The target is a DUF4936 family protein from Craterilacuibacter.

Target sequence: MTSLYIYYRPPQATAKLAQKISAMQAALAQESGIQGQLLRRCDDANTWMEVYPGIKQREVFGQALAQLLACHGLDEACGERHAEWFEYWPLEGTED

Starting nanobody, numbered sequentially along the chain: EVQLVESGGGLVQPGGSLRLSCAASDYAVSKYVNGWYRQAPGKGREFVAAISAFGSTLYADSVKGRFTISRDNSKNTVYLQMNSLRAEDTAVYYCAALDIGTIFKWYWGQGTQVTVSS

Structure prediction before any mutation:
């Protein structure tokens, strides 16, 4: 299982843009079962992060996200979208 | 580098049909999300259609049931079949590809003009 973290600095970091991203995330959750989050950096409100946890197939999810970005008119609105893929690290049963 | 070349635009009467082609080089269309966008004079670029690597399609509401996006992997080409054309479909049509690697980056063609006029 993996999580996808996407961060960027939108040229216009507006509430309207955040609402469009939230709407895209809701559509993606309906299609994929994965509810994304949209976060702002605490020390820089113009740096945003999208988080998508519990992805089983990276390529399938990435393709679905890409299609919805296009459909919702988010193709250039975010600026460069930097993507980082992290795998779950099961740290079970270890006691010091 | 990713290159996209559109063709198939032209002048057509209302109710007519056109088929746009987007020939891709330096990437496999089967690996990217491919799409079509359009821009009418004095307006912003708007989404028309997209096709995923797995064949899933999405359309703008304004073209649903009239336009069909498709792909031929053996020719490395993406198509847009446009039926029942209307005056409001007049625009420059752009082919686009989205790389979902470490940067979600859009690549654009140069555009092809579609004019729907009596």

All structures and outcomes here are computational predictions, and none has been confirmed by experiment.

In trial 1, p.Val33Thr/p.Thr102Tyr/p.Phe104Glu is expected to reduce affinity relative to the starting nanobody, which serves as the template (the best design so far). The variant has no reliable binding pose. In the template, CDR3 residue Phe104 rests against target Ile6, Leu65, Leu69, Arg81 and Ala83, a largely nonpolar site where a carboxylate would probably be costly to bury. The other edits add polarity at Val33 in CDR1 and bulk at Thr102 in CDR3, whose backbone hydrogen-bonds to that of target Ala83.

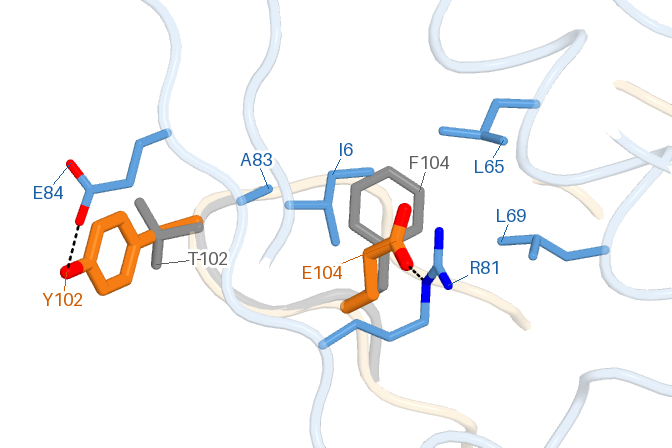
Edits p.Phe104Glu/p.Thr102Tyr near target Ile6, Leu65, Leu69, Arg81 and Ala83, with old side chains in gray, new ones in orange and target residues in blue. Dashes in these pictures mark polar contacts in a single prediction; the text follows the consensus of the predictions, so the two can differ.

Trial 2, p.Phe54Asn/p.Ser56Asn/p.Phe104Leu, underperforms in silico and cannot be placed on the target with confidence. It removes two aromatic rings: that of Phe104, and that of CDR2 residue Phe54, which covers target Glu59, Val60 and Gln63. Leucine keeps position 104 hydrophobic but offers less surface. Nearby in CDR2, Ser56 contributes a backbone hydrogen bond to target Gln67, and the effect of replacing it cannot be separated from the others.

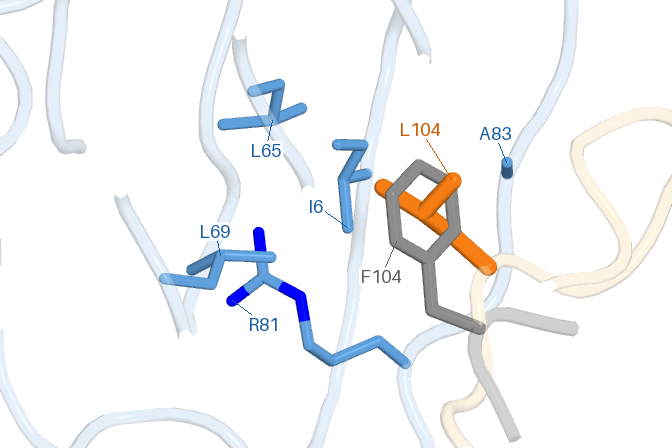
Edit p.Phe104Leu beside target Ile6, Leu65, Leu69, Arg81 and Ala83.

The CDR2 pair p.Ala50Tyr/p.Ala53Ser in trial 3 is expected to reduce affinity, and its binding mode is uncertain. Template Ala50 only grazes target Gln67, while Ala53 lies against target Gln63 and forms a backbone hydrogen bond to it. A tyrosine may be too large for the first site, or a hydroxyl poorly accommodated at the second.

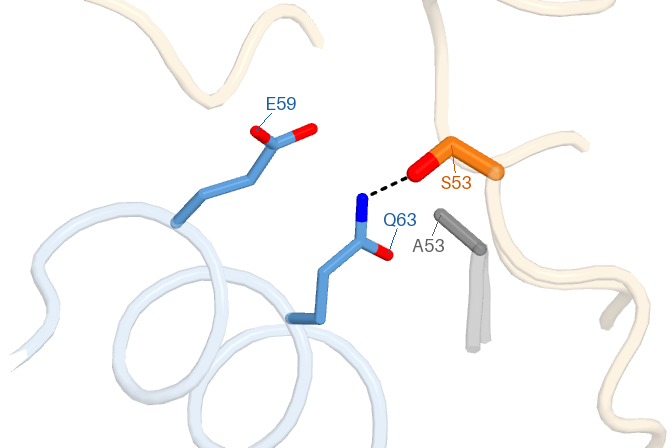
Edit p.Ala53Ser beside target Glu59 and Gln63.

With p.Phe54His/p.Leu98Asp/p.Ile100Ala, trial 4 underperforms in silico and yields no dependable complex. In the template's CDR3, Leu98 and Ile100 contact Ala66 and Gly62, two small residues on a target helix. Aspartate brings charge to the first contact, alanine shortens the reach of the second, and histidine makes the ring at 54 more polar. Lost hydrophobic contact is a plausible common cause.

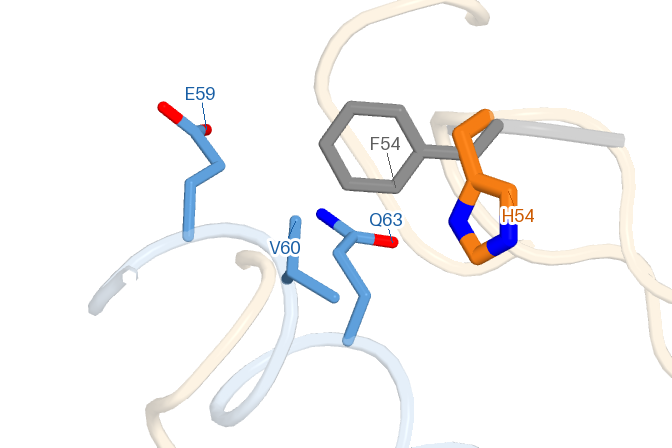
Edit p.Phe54His near target Glu59, Val60 and Gln63, with the variant laid onto the earlier design's pose.

Trial 5 tests p.Ser52Asp/p.Ile100Met, which is expected to reduce affinity. No trustworthy pose emerges. Template Ser52, in CDR2, sits against target Gln63 and Gln67, where aspartate adds size and a charge that neither glutamine can neutralize. Methionine replaces the branched isoleucine over target Gly62 with a longer, more flexible chain that may fit less snugly.

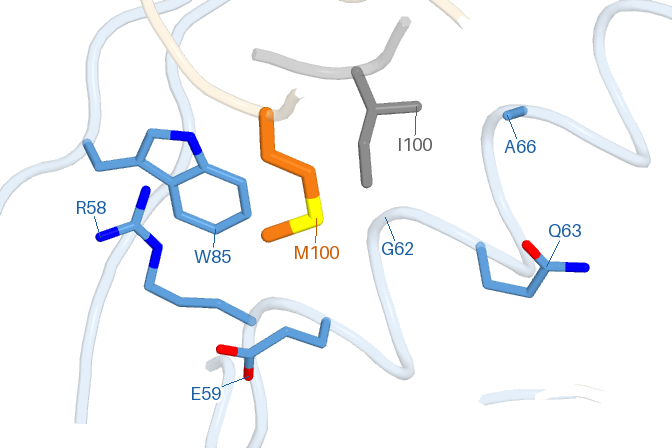
Edit p.Ile100Met near target Glu59, Gly62, Gln63, Ala66 and Trp85.

In trial 6, p.Phe54Leu/p.Leu58Thr underperforms in silico, leaving the nanobody's placement unresolved. Leucine preserves hydrophobicity at 54 but lacks the flat face that phenylalanine presents to target Glu59, Val60 and Gln63. Threonine is shorter than the CDR2 residue Leu58 and may not maintain its contact with target Gln67.

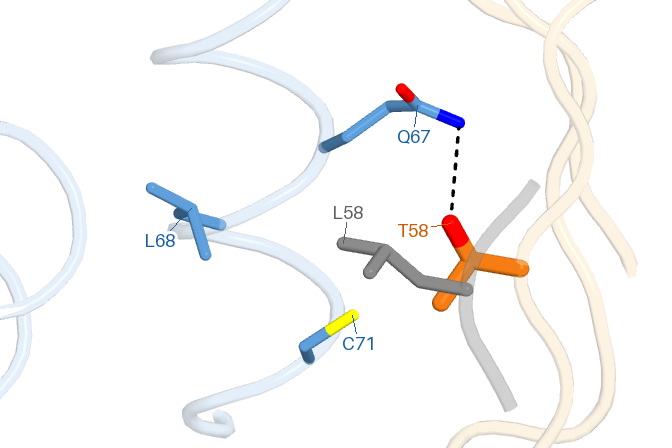
Edit p.Leu58Thr beside target Gln67, Leu68 and Cys71.

Trial 7 enlarges two CDR2 side chains through p.Phe54Trp/p.Thr57Tyr and is expected to reduce affinity. The modelled complex is too uncertain to interpret. Tryptophan may exceed the space that Phe54 occupies on the target helix. Template Thr57 makes only marginal contact with target Gln67, so the contacts say little about the tyrosine.

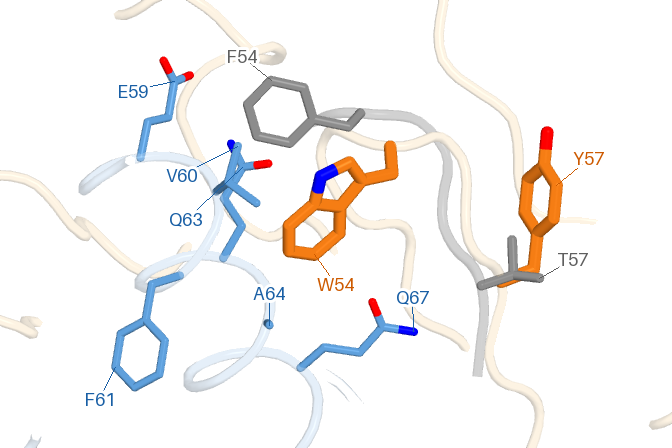
Edits p.Phe54Trp/p.Thr57Tyr near target Glu59, Val60, Gln63 and Gln67.

The combination p.Ser52Tyr/p.Phe104Trp/p.Trp106Tyr in trial 8 underperforms in silico, with no well-defined pose. Larger rings at binder positions 52 and 104 could crowd sites that are already in contact with the target. In CDR3, Trp106 lies against target Ala70 and Asp75 and hydrogen-bonds to the Asp75 backbone, an arrangement that tyrosine may not reproduce. Any of these could account for the result.

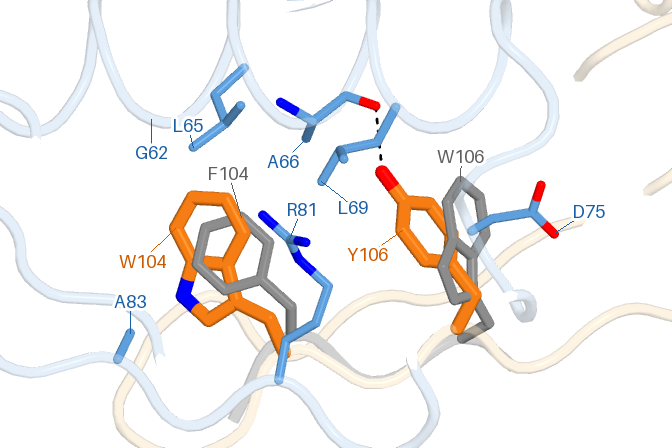
Edits p.Phe104Trp/p.Trp106Tyr near target Leu65, Leu69, Asp75, Arg81 and Ala83.

For trial 9, p.Ile51His/p.Ala53Tyr/p.Phe54His is expected to reduce affinity, and the predicted docking is unreliable. Template Ile51 hardly reaches target Gln67, so its replacement may act mainly on the shape of CDR2. The other two edits put a bulky ring where Ala53 closely approaches target Gln63 and make the neighboring ring more polar.

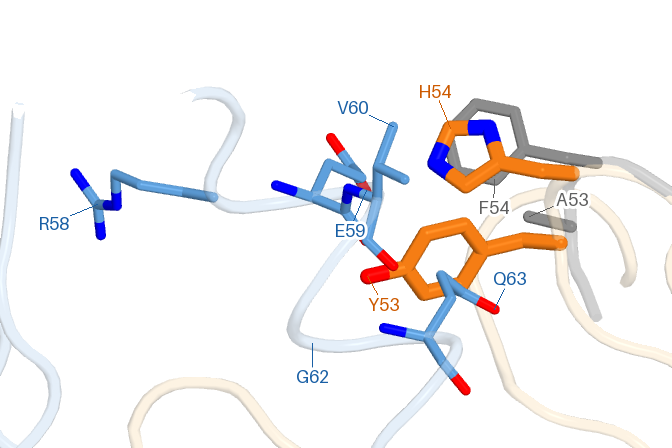
Edits p.Ala53Tyr/p.Phe54His near target Glu59, Val60, Gly62 and Gln63, with the variant laid onto the earlier design's pose.

Trial 10, p.Phe54Ile/p.Ile100Leu, underperforms in silico and gives no credible binding geometry. Both sites stay hydrophobic, which suggests that shape matters at one or both. Isoleucine lacks the ring that Phe54 lays across the target helix, and leucine moves the branch point of the side chain facing target Gly62.

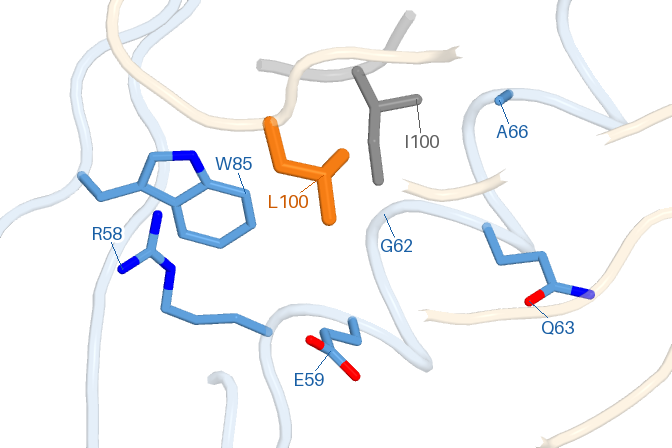
Edit p.Ile100Leu near target Glu59, Gly62, Gln63, Ala66 and Trp85.

In trial 11, p.Val33Leu/p.Ser52Thr is expected to reduce affinity, and the complex is poorly determined. Template Val33 contacts target Gln63, Ala66 and Gln67, and Ser52 shares both glutamines. Each edit adds only one carbon, so this patch may have little spare room.

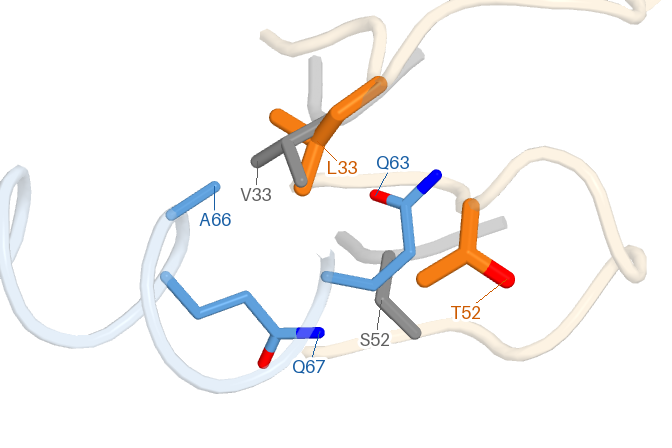
Edits p.Val33Leu/p.Ser52Thr beside target Gln63, Ala66 and Gln67.

The pair p.Val33Ile/p.Ser52Asp in trial 12 underperforms in silico, again without a dependable pose. Isoleucine retains valine's branching but adds volume against the target helix, and aspartate places a charge beside target Gln63 and Gln67. This fits the idea of a snug patch, although neither edit is tested alone.

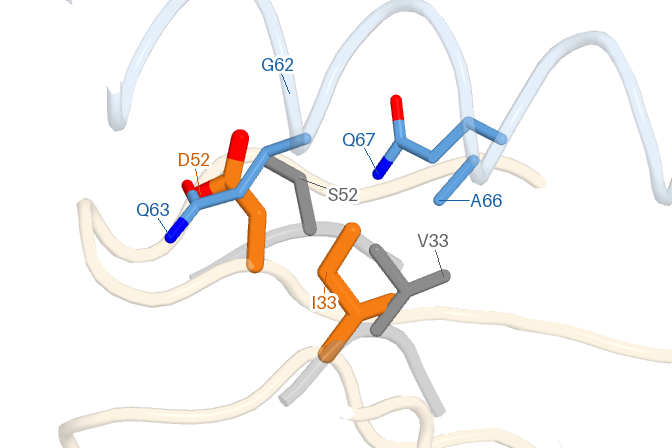
Edits p.Val33Ile/p.Ser52Asp near target Gly62, Gln63, Ala66 and Gln67.

Trial 13, p.Lys31Gly/p.Leu58Lys, is expected to enhance affinity by a large margin, and the variant becomes the template. Where Leu58 contacted only target Gln67, Lys58 runs along Gln67, Leu68 and Cys71 and forms a salt bridge with target Glu31. Lysine suits such a site because its hydrocarbon stem can pack while its charged tip reaches the acid. In CDR1, Gly31 loses the backbone hydrogen bond that Lys31 made to target Gln63, and binder Phe104 slips away from target Ile6. The new Lys58 contacts are the likeliest source of the gain, though glycine may contribute.

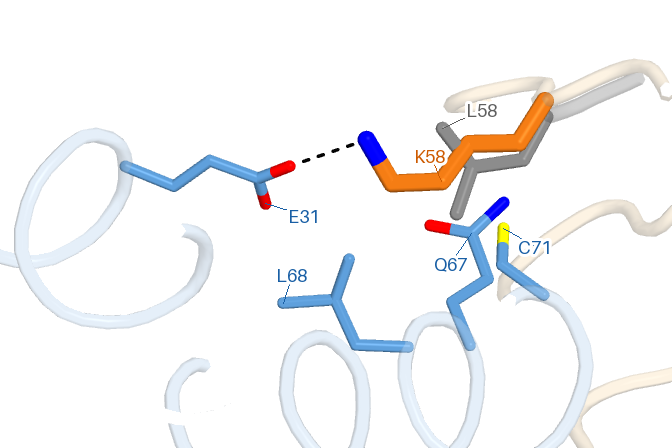
Edit p.Leu58Lys beside target Glu31, Gln67, Leu68 and Cys71.

With p.Thr57Pro/p.Leu98Ile/p.Trp106Phe, trial 14 outperforms the template in silico, and all three edits are carried forward. Phe106 gives up the tryptophan's hydrogen bond but keeps target Ala70 and Asp75 and adds Leu69. Binder Phe104 regains target Ile6 and also reaches Leu4 and Gly62, suggesting that CDR3 settles more closely into the nonpolar site. Ile98 still contacts target Ala66, and Pro57 remains peripheral, though it may stiffen CDR2. The gain comes despite binder Ser52 losing target Gln67 and binder Ile103 losing target Glu80 and His82.

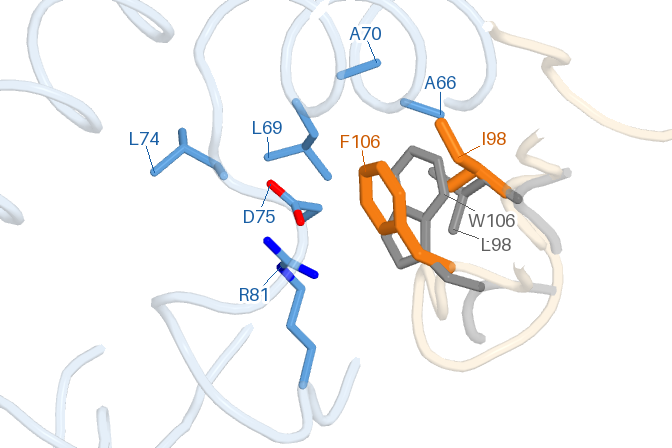
Edits p.Trp106Phe/p.Leu98Ile near target Ala66, Leu69, Ala70 and Asp75.

In trial 15, p.Tyr32Asn/p.Asn34Leu/p.Ile100Val is expected to enhance affinity and supplies the new template. Contacts at the edited sites do not explain this. In CDR1, residue 32 still only brushes target Gln63 and residue 34 has no consistent contact, while Val100 meets target Gly62 and Gln63 as Ile100 did in the preceding template. Elsewhere, binder Gly31 gains a backbone hydrogen bond to target Gln63, and framework Arg45 forms a salt bridge with target Asp75. The edits may therefore act indirectly, by adjusting how the loops sit.

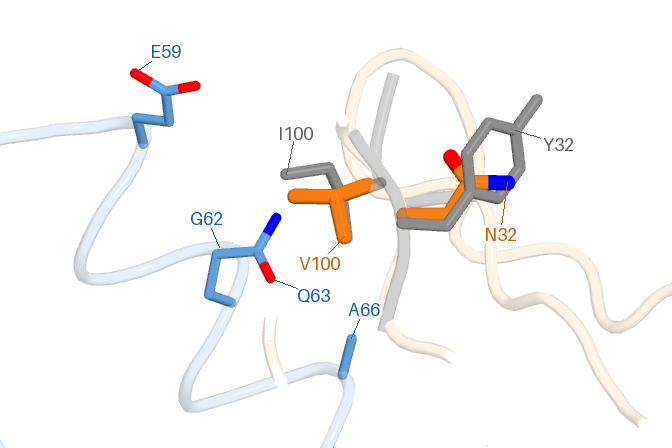
Edits p.Ile100Val/p.Tyr32Asn near target Glu59, Gly62, Gln63 and Ala66.

Trial 16, p.Ile103Tyr/p.Phe106Arg, underperforms in silico, so the template is retained. Tyr103 contacts target His82, whereas Ile103 only skimmed target Arg81 and Ala83. Arg106 forms a salt bridge with target Asp75 but loses the phenylalanine's contacts with Leu69 and Ala70. In the framework, Arg45 loses its own bridge to target Asp75, and Tyr37 trades its packing and hydrogen bond at target Ala70 for a hydrogen bond to Asp75. The new ion pair thus appears to replace an existing one at the cost of nonpolar contact.

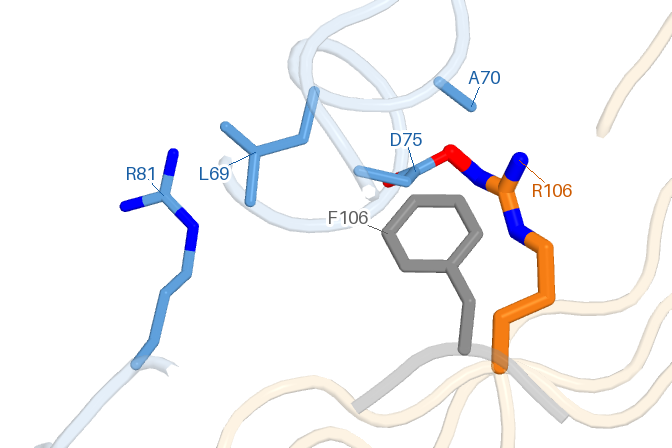
Edit p.Phe106Arg beside target Leu69, Ala70, Asp75 and Arg81.

The best design overall is the trial 15 template, carrying p.Lys31Gly/p.Tyr32Asn/p.Asn34Leu/p.Thr57Pro/p.Leu58Lys/p.Leu98Ile/p.Ile100Val/p.Trp106Phe. It far outperforms the starting nanobody in silico, and its interface is predicted with confidence.

Final sequence: EVQLVESGGGLVQPGGSLRLSCAASDYAVSGNVLGWYRQAPGKGREFVAAISAFGSPKYADSVKGRFTISRDNSKNTVYLQMNSLRAEDTAVYYCAAIDVGTIFKFYWGQGTQVTVSS

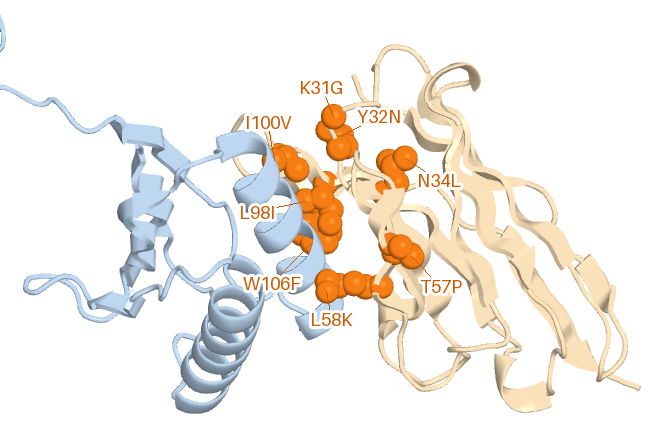
The whole final complex, with the target in pale blue, the binder in pale orange and side chains that differ from the start as orange spheres.

The predictions favor a binder that covers the target's helical face from Glu59 to Cys71 with closely fitted side chains. Binder Phe104 has the broadest set of contacts, spanning target Leu4, Ile6, Gly62, Leu65, Ala66, Leu69 and Ala83, while Phe54 covers target Glu59, Val60 and Gln63. Every variant replacing either ring fares worse, although each also carries other edits. Phe106 suits target Leu69 and Ala70, and framework Tyr37 and Phe47 extend this aromatic cover over Ala70 and Cys71. Branched hydrophobic residues, Ile98 and Val100, fit over target Ala66 and Gly62. Around target Gln63 and Gln67, the preference is for compact Val33, Ala50, Ser52 and Ala53, with backbone hydrogen bonds from binder positions 31, 50, 53 and 56.

Positive charge is favored at the edges of this surface, where binder Lys58 reaches target Glu31 and binder Arg45 pairs with target Asp75 and Glu76. The predictions argue against extra bulk beside the two target glutamines, against acidic residues at binder positions 52, 98 and 104, and against trading the ring at 106 for a charge aimed at a target residue that already has a partner.